# Pairing a Minibinder with the Strand Edges of a Calcium-Binding-Related Domain

A site made of short β-strands and glycine-rich loops offers a binder plenty of backbone but few large side chains to grip, and its hydrophobic residues lie among acidic ones. This was the problem posed by the haemolysin-type calcium binding-related domain-containing protein of *Hwanghaeella grinnelliae*, approached here with a 64-residue minibinder. All structures and binding effects described were computed, and however plausible, none was measured.

Target sequence: MTIEAGAGDDVLIGGSGNDVLDGGAGDDTLAGGTGNDVLDGGSGADDILFNRGDGVDTVDTDSNAAGDNDRILFGADVAEDQLWFSQSGDDLLIEVLGDGGSITIDDWYVDAAHQVDEIQAGGSSMVASQVNQLVSAMASWESQPGNDHDSLTDVPDTDSGLQTAMSAAWSTI

Starting binder: GPEDDDNYVPLTLEDGDRRMDLRFPKDPEDDELELLEIEFDGYIVFLIVDQYNNRIIARVEDLN

Here is the predicted structure of the unmutated complex.
């Protein structure tokens, strides 16, 4: 099901099922709910909420404008050390470890207009410019024999490269 | 025309090739919220329409 709101600071909640949510203009809040959803904050400063169990969602960035303050806000049951960051073609993929759920930010690597400005989890935040150090450290960890993030429930606290990248990327709010 | 669009809070619901376009009149002097349940193509949409702040809160659920 598709919901399109117009101008105004709107709140759209998809519930269950595979939904398409379009906030339109204004400062909107979108929660896809369970299922595999497509989320478009539109123009303005938008918040996208993602919880454990929300399935496989995609953020459509085609309507983003430069200078927006868009955010991905992970729910209270997702800590920063339960997120795995990777590049998938032109997109940024963020997986919740041990859950099977993920959120993809379309065209993140095409240009800055297609990025969200902030990602929050576990009482910490990360700005868009800090994402690449996690992606690089996590790719390096996974390049080693026997390492597979699909087997993890948390970012390994025994790997110094990952822990250095985590400390540099995430800042306490 | 364009002036008529400025007087409304819009909401579009789509499911496949089914479409419902909703338009709620803006009323800057009425700060009461409008509460609606809309059945659309096997869904219920629960709406809170804040005509004063130009805001929609919408939650979608499947029917059965």
């Amino acid at each position: 099901m598709t919901i399109e709101a117009g101008a105004g600071d709107d709140v759209l909640i998809g519930g269950s099922g595979n939904d398409v949510l379009d906030g339109g203009a204004g400062d909107d809040t979108l929660a896809g709910g369970t299922g595999n959803d497509v989320l478009d904050g539109g123009s303005g400063a938008d918040d996208i909420l993602f919880n454990r169990g929300d399935g496989v969602d995609t953020v459509d960035t085609d309507s983003n404008a430069a200078g927006d303050n868009d955010r991905i806000l992970f729910g209270a049951d997702v800590a920063e050390d339960q997120l795995w960051f990777s590049q998938s073609g032109d997109d940024l993929l963020i997986e919740v470890l041990g859950d099977g759920g993920s959120i993809t930010i379309d065209d993140w690597y095409v240009d800055a207009a297609h990025q969200v400005d902030e990602i929050q989890a576990g009482g910490s935040s990360m700005v868009a410019s800090q994402v690449n150090q996690l992606v690089s450290a996590m790719a390096s960890w996974e390049s080693q024999p026997g390492n597979d993030h699909d087997s993890l429930t948390d970012v390994p606290d025994t790997d110094s490269g990952l822990q250095t990248a985590m400390s540099a990327a995430w800042s306490t709010i | 025309g364009p002036e008529d669009d400025d007087n409304y809070v819009p909401l579009t619901l789509e499911d496949g090739d089914r479409r419902m376009d909703l338009r709620f009149p803006k009323d800057p002097e009425d700060d009461e919220l409008e509460l609606l349940e809309i059945e659309f193509d096997g869904y219920i949409v629960f709406l809170i329409v804040d005509q004063y702040n130009n805001r929609i809160i919408a939650r979608v659920e499947d029917l059965n």

In the starting model, the binder's first strand paired with target Thr2 and Glu4, and its fifth strand with target Val11 and Ile13. Binder Leu13, Phe40, Tyr43 and Val60 gathered around target Met1. Each design was built from and compared with the baseline, meaning the best sequence up to that point. Substitutions always refer to the binder.

## The two paired strands and their surroundings

The first design made Asp15→Arg, at a first-strand residue that only grazed target Met1. With this substitution, the modelled complex seemed more loosely bound. The arginine found no lasting partner, so a positive charge here apparently gained nothing from the acidic target. The starting sequence remained the baseline.

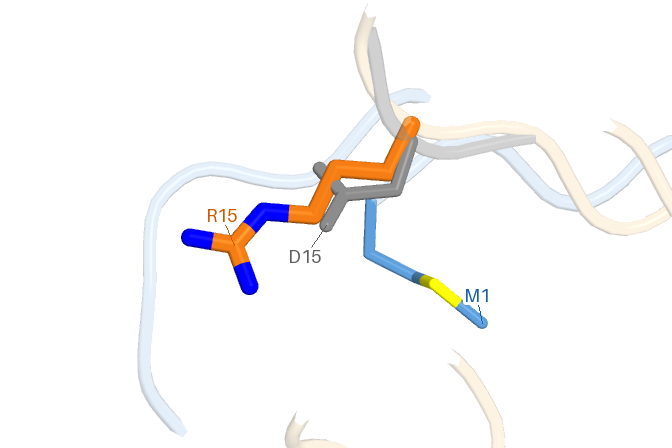
Asp15→Arg beside target Met1, with the old side chain gray, the new one orange and target residues blue, as in all close-ups. Throughout, dashed lines are the polar contacts of just the one model drawn; a bond that most other predictions lack is treated as absent in the text.

The next design combined Glu14→Lys, Glu29→Lys and Val60→Lys. Glu14 paired with the backbone of target Thr2 and lay near the like-charged Glu4, while Glu29, in a loop, had no steady contact. Val60 rested against target Met1, Ile3 and Gly14 and paired with Ile13. Predicted binding fell far short of the baseline. No reliable bound arrangement emerged, so the loss could not be traced to any one lysine, and the design was dropped.

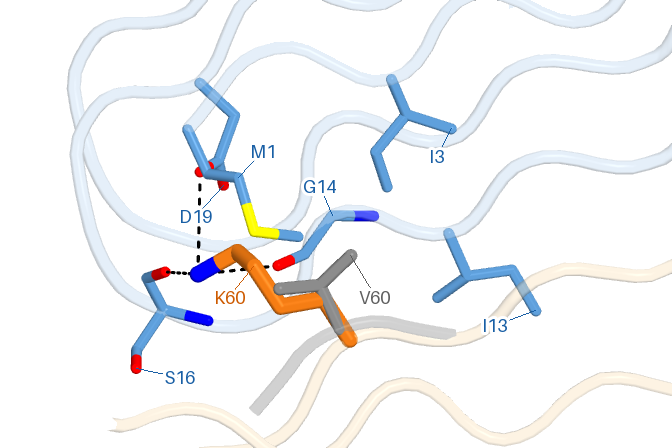
Val60→Lys with target Met1, Ile3, Ile13, Gly14, Ser16 and Asp19.

Leu11→Tyr, Val45→Ile and Arg59→Leu were then made together. Leu11 brushed target Ile3, Glu4 and Ala5, Val45 in the fourth strand just reached Met1, and Arg59 lay against Ile13. This variant was predicted to be a much weaker binder and was discarded. Its placement on the target was too uncertain for contacts to explain why.

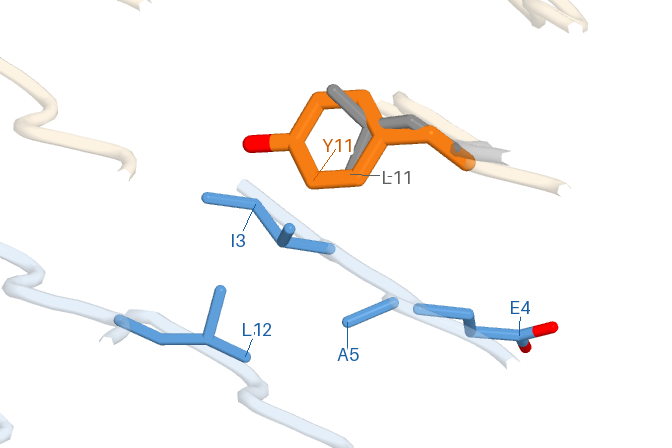
Leu11→Tyr with target Ile3, Glu4, Ala5 and Leu12.

Another design carried Glu14→Asn, Asn54→Gly and Ile56→Gln. Besides the Thr2 pairing at position 14, these involved the fifth strand, where Asn54 skirted target Ala7 through Asp10 and the Ile56 backbone hydrogen-bonded to Asp10 and Val11. Computed binding was far inferior, and the baseline stood. No dependable complex was obtained. Glycine and glutamine favor strands less than isoleucine does, so a loosened fifth strand was one possible cause.

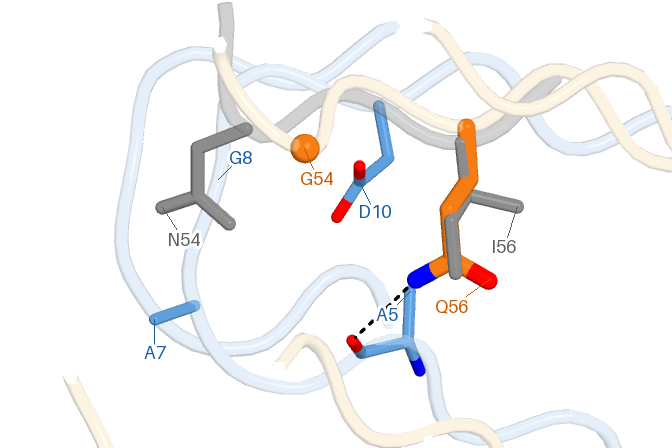
Ile56→Gln and Asn54→Gly with target Ala5, Ala7, Gly8 and Asp10.

Asp15→Asn, Phe40→Met and Arg55→Tyr followed. Asp15 lay at the fringe of target Met1, third-strand Phe40 pressed against it, and Arg55 lay along target Asp9, hydrogen-bonding to its backbone. The combination seemed to hurt predicted binding badly and was not kept. The binder could not be placed with confidence. Losing an arginine beside an acidic loop or an aromatic ring beside methionine could each have contributed.

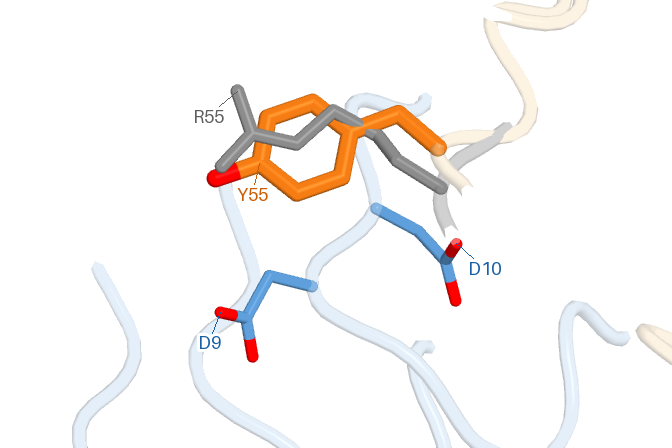
Arg55→Tyr with target Asp9 and Asp10.

## The margins of the site

Val9→Ile, in the first strand, and Tyr52→Lys, in a loop, replaced residues with no steady target contact. Together they improved predicted binding, and both entered the baseline. Neither new residue engaged the target, so contacts did not explain the gain. Adding a positive charge to an acidic binder may have eased repulsion from the acidic target, but the two substitutions were never separated.

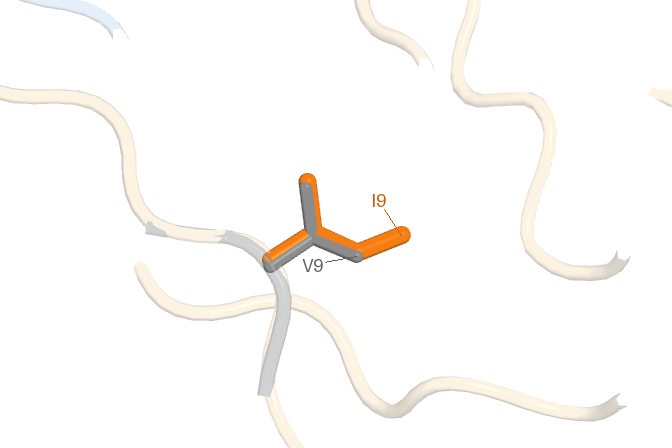
Val9→Ile, with no target residue near enough to be drawn.

The next design comprised Asn54→Met, Arg59→Tyr and Asp62→Gln. Asn54 had skimmed the target loop around Ala7, Arg59 had leaned on Ile13, and the loop residue Asp62 had lightly touched Ser16. The modelled complex seemed more loosely bound, and the baseline was retained. Yet Met54 now rested on target Ala7, Tyr59 covered Ile13 and Gly15, Gln62 grazed Ser16 and Gly17, and binder Glu61 gained a hydrogen bond to Ser16. These additions did not account for the decline, although the lost arginine charge might have.

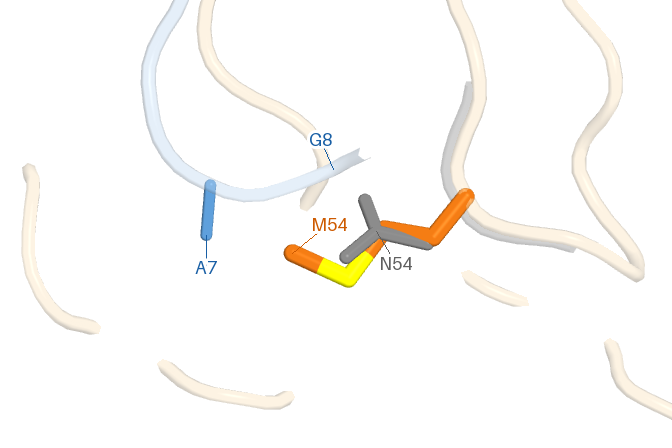
Asn54→Met with target Ala7 and Gly8.

## The target's first strand, from Met1 to Glu4

Leu11→Val, Leu13→Phe and Phe40→Tyr were introduced together. Leu11 made only glancing contact with the target, whereas Leu13 nestled against Met1 and Ile3, and Phe40 against Met1. The variant's predicted binding greatly underperformed the baseline, and it was set aside. Tyr40 still met target Met1, but Phe13 touched only Ile3, Val11 no longer reached Ala5, and binder Val60 lost contact with Gly14. The ring at position 13 may have fitted the cluster poorly, though it was not tested alone.

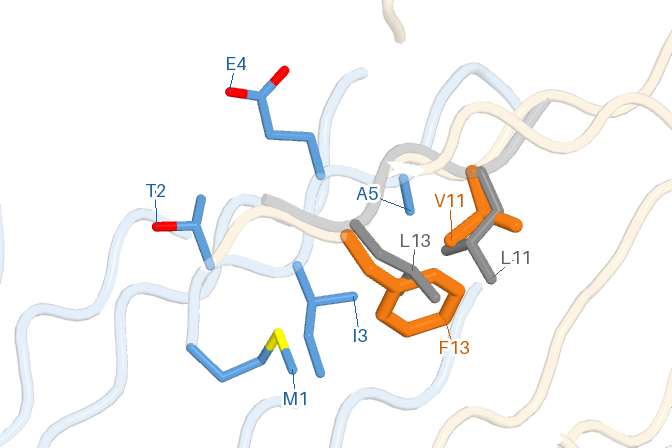
Leu13→Phe and Leu11→Val with target Met1 through Ala5.

Glu14→Lys was next made by itself. The glutamate lay against target Thr2 and paired with its backbone, with its carboxylate close to that of Glu4. This variant was predicted to be a stronger binder and became the baseline. Lys14 kept both interactions with Thr2 and formed a salt bridge to Glu4, most likely turning a repulsion into an attraction. The earlier triple-lysine design had concealed this benefit.

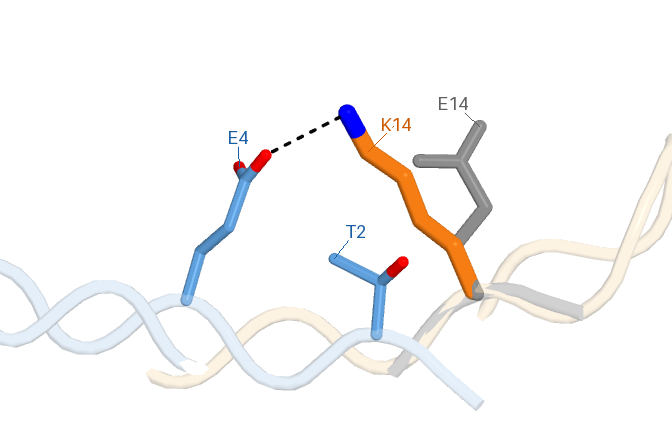
Glu14→Lys with target Thr2 and Glu4.

Thr12→Glu was paired with Tyr43→Ile. Thr12 shared a backbone hydrogen bond with target Glu4, and fourth-strand Tyr43 flanked Met1. Computed binding was far inferior, so neither was kept. The backbone bond survived and Ile43 still touched Met1, but Glu12 put a negative charge back beside target Glu4. That repulsion was a likely cause, perhaps compounded by the smaller side chain at position 43.

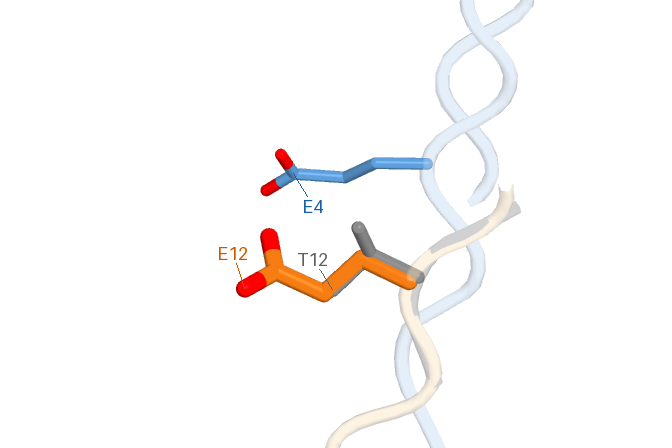
Thr12→Glu with target Glu4.

Asp15→Arg was then revisited, now next to Lys14, with the aspartate still at the edge of target Met1. The substitution again seemed to hurt predicted binding and was rejected. As before, the arginine made no persistent contact. The benefit of positive charge at position 14 thus appeared to depend on a partner within reach.

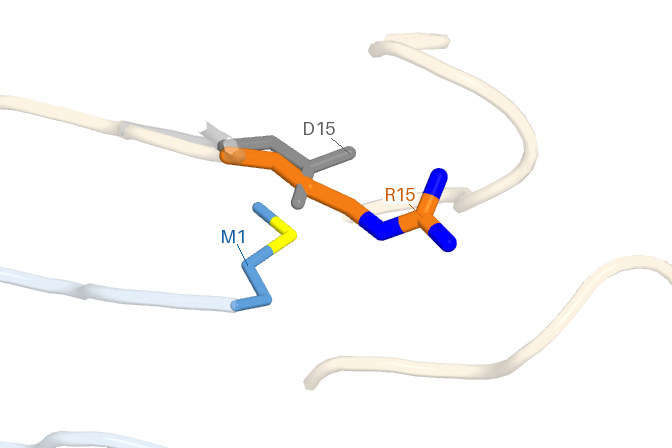
Asp15→Arg, on the Lys14 baseline, with target Met1.

Leu13→Tyr and Lys14→Arg altered the leucine contacting target Met1 and Ile3 and the lysine bridging to Glu4. The pair severely impaired predicted binding, leaving the baseline unchanged. No trustworthy complex was available to inspect. Since arginine preserved the charge, and phenylalanine at position 13 had also accompanied a large loss, the tyrosine was the likelier cause, though this remained an inference.

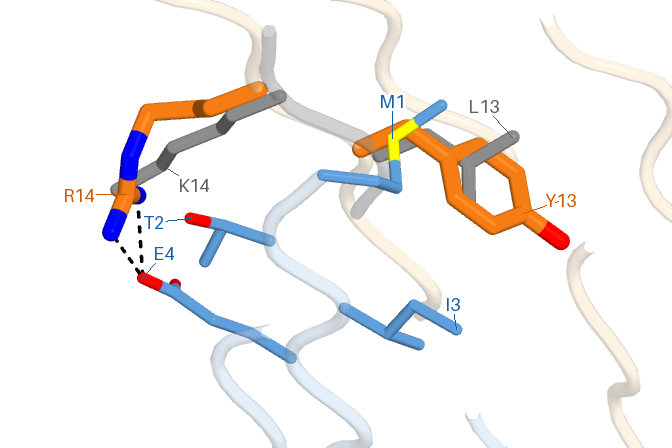
Lys14→Arg and Leu13→Tyr with target Met1 through Glu4.

## The binder's amino terminus

Glu3→Leu changed a loop residue that had no regular contact with the target. The modelled complex seemed about as tightly bound as before, and the substitution was not carried forward. Leucine also stayed clear of the target, suggesting that removing a distant negative charge was not enough to matter.

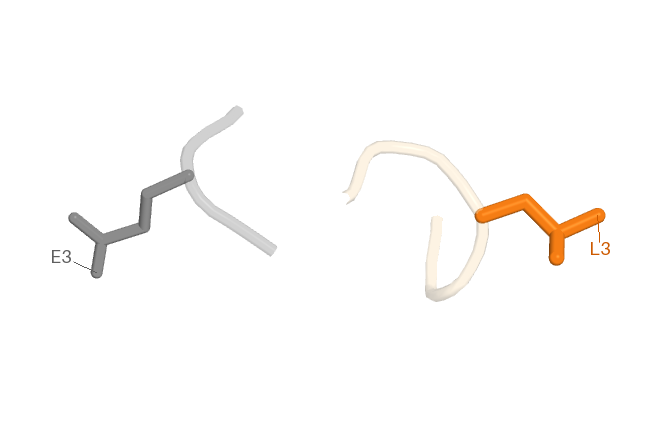
Glu3→Leu, with the old binder superimposed on the new pose and no target residue near enough to be drawn.

## The fifth strand and the residues around Met1

Asp30→Ala, Val45→Ile and Val60→Lys formed the next design. Asp30 lay in a loop without steady target contact, Val45 scarcely reached Met1, and Val60 touched Met1, Ile3 and Gly14 while pairing with Ile13. Predicted binding outperformed the baseline, and all three were adopted.

Ala30 remained out of contact, but the longer Ile45 now settled against target Met1. Lys60 gave up Ile3, kept the other contacts, hydrogen-bonded to the backbone of Gly14 and Ser16, and formed a salt bridge with Asp19. Binder Asp62 also gained a hydrogen bond to Ser16. Lysine plausibly suited this boundary because its hydrocarbon stem could lie beside methionine while its amine reached polar groups. Credit could not be divided, however, and both Ile45 and Lys60 had appeared earlier in poorly ranked combinations.

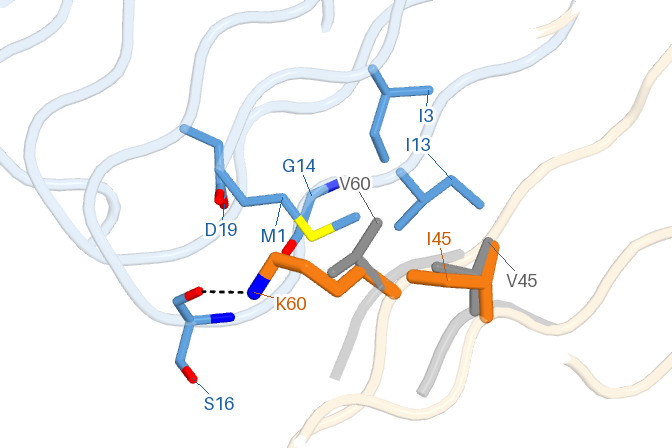
Val60→Lys and Val45→Ile with target Met1, Ile3, Ile13, Gly14, Ser16 and Asp19.

Ile56→Phe replaced the residue whose backbone bonded to target Asp10 and Val11. The variant was predicted to be a much weaker binder and was not kept. Those bonds persisted, and contacts were even added: Phe56 lay against target Asp10, binder Pro10 paired with Gly6, and Lys60 pressed against Asp19. The contacts therefore gave no clear explanation. An aromatic ring may have been a poor neighbor for the carboxylate, or the strand may have needed a β-branched residue, which would also fit the earlier glutamine design.

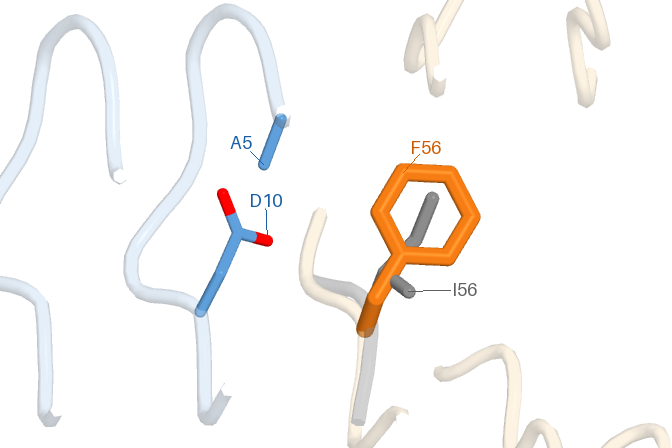
Ile56→Phe with target Ala5 and Asp10.

Leu13→Ile and Lys60→Phe changed the leucine against target Met1 and Ile3 and the lysine anchored to Gly14, Ser16 and Asp19. Computed binding was far inferior, and the baseline stood. Phe60 spread across target Met1, Ile3, Ile13, Gly14, Asp19 and Leu21, but the lysine's salt bridge and side-chain hydrogen bonds were gone. Ile13 of the binder lost target Ile3, Ile45 lost Met1, and Asp62 lost its bond to Ser16. Broader hydrophobic coverage apparently did not compensate for the lost polar bonds and disturbed packing.

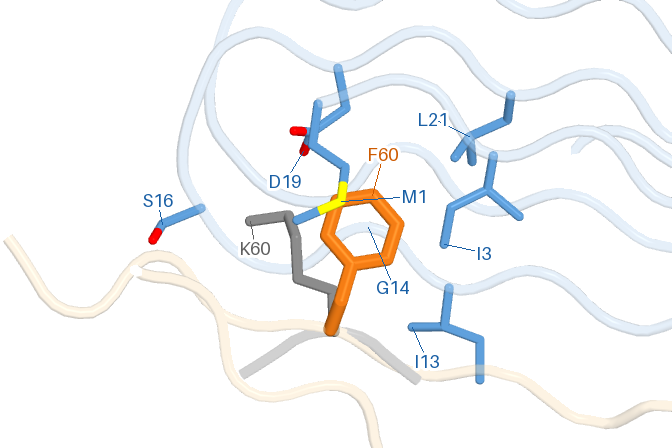
Lys60→Phe with target Met1, Ile3, Ile13, Gly14, Ser16, Asp19 and Leu21.

## The interface as a whole

The best design carried Val9→Ile, Glu14→Lys, Asp30→Ala, Val45→Ile, Tyr52→Lys and Val60→Lys. Its predicted binding was far better than that of the starting binder, and its interface was modelled with confidence.

Final binder: GPEDDDNYIPLTLKDGDRRMDLRFPKDPEADELELLEIEFDGYIIFLIVDQKNNRIIARKEDLN

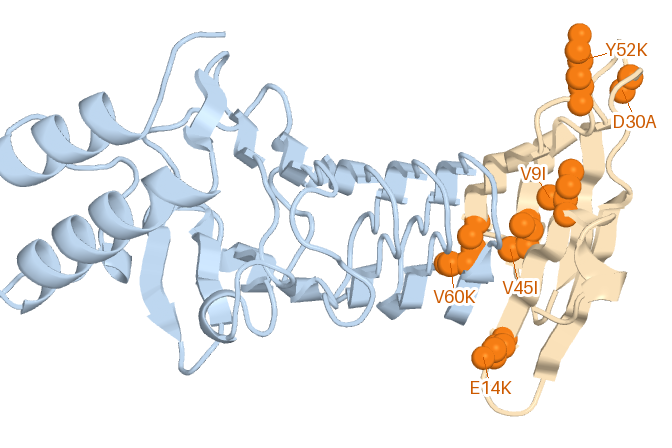
The final complex, with the target pale blue, the binder pale orange and the side chains that differ from the start as orange spheres.

The predictions favored a binder that paired along two target strands, using positions 12 and 14 against Glu4 and Thr2, and positions 56, 58 and 60 against Val11 and Ile13. Around target Met1 they favored a hydrophobic cluster of Leu13, Phe40, Tyr43 and Ile45. Every design that replaced Leu13 fared much worse, although each carried other substitutions too. Binder Pro10, Ile57 and Arg59 covered target Gly6, Val11 and Ile13, respectively, and Asp62 bonded to Ser16.

Positive charge was favored where it had a definite partner: Lys14 with target Glu4, most clearly, along with Lys60 at Asp19 and the retained Arg55 at Asp9. The predictions argued against acidic residues facing Glu4, arginine at position 15 and phenylalanine in place of Ile56, and less directly against aromatic rings at positions 13 and 60. Throughout, they favored side chains matched in shape and charge to their target neighbors over those that merely touched more of the surface.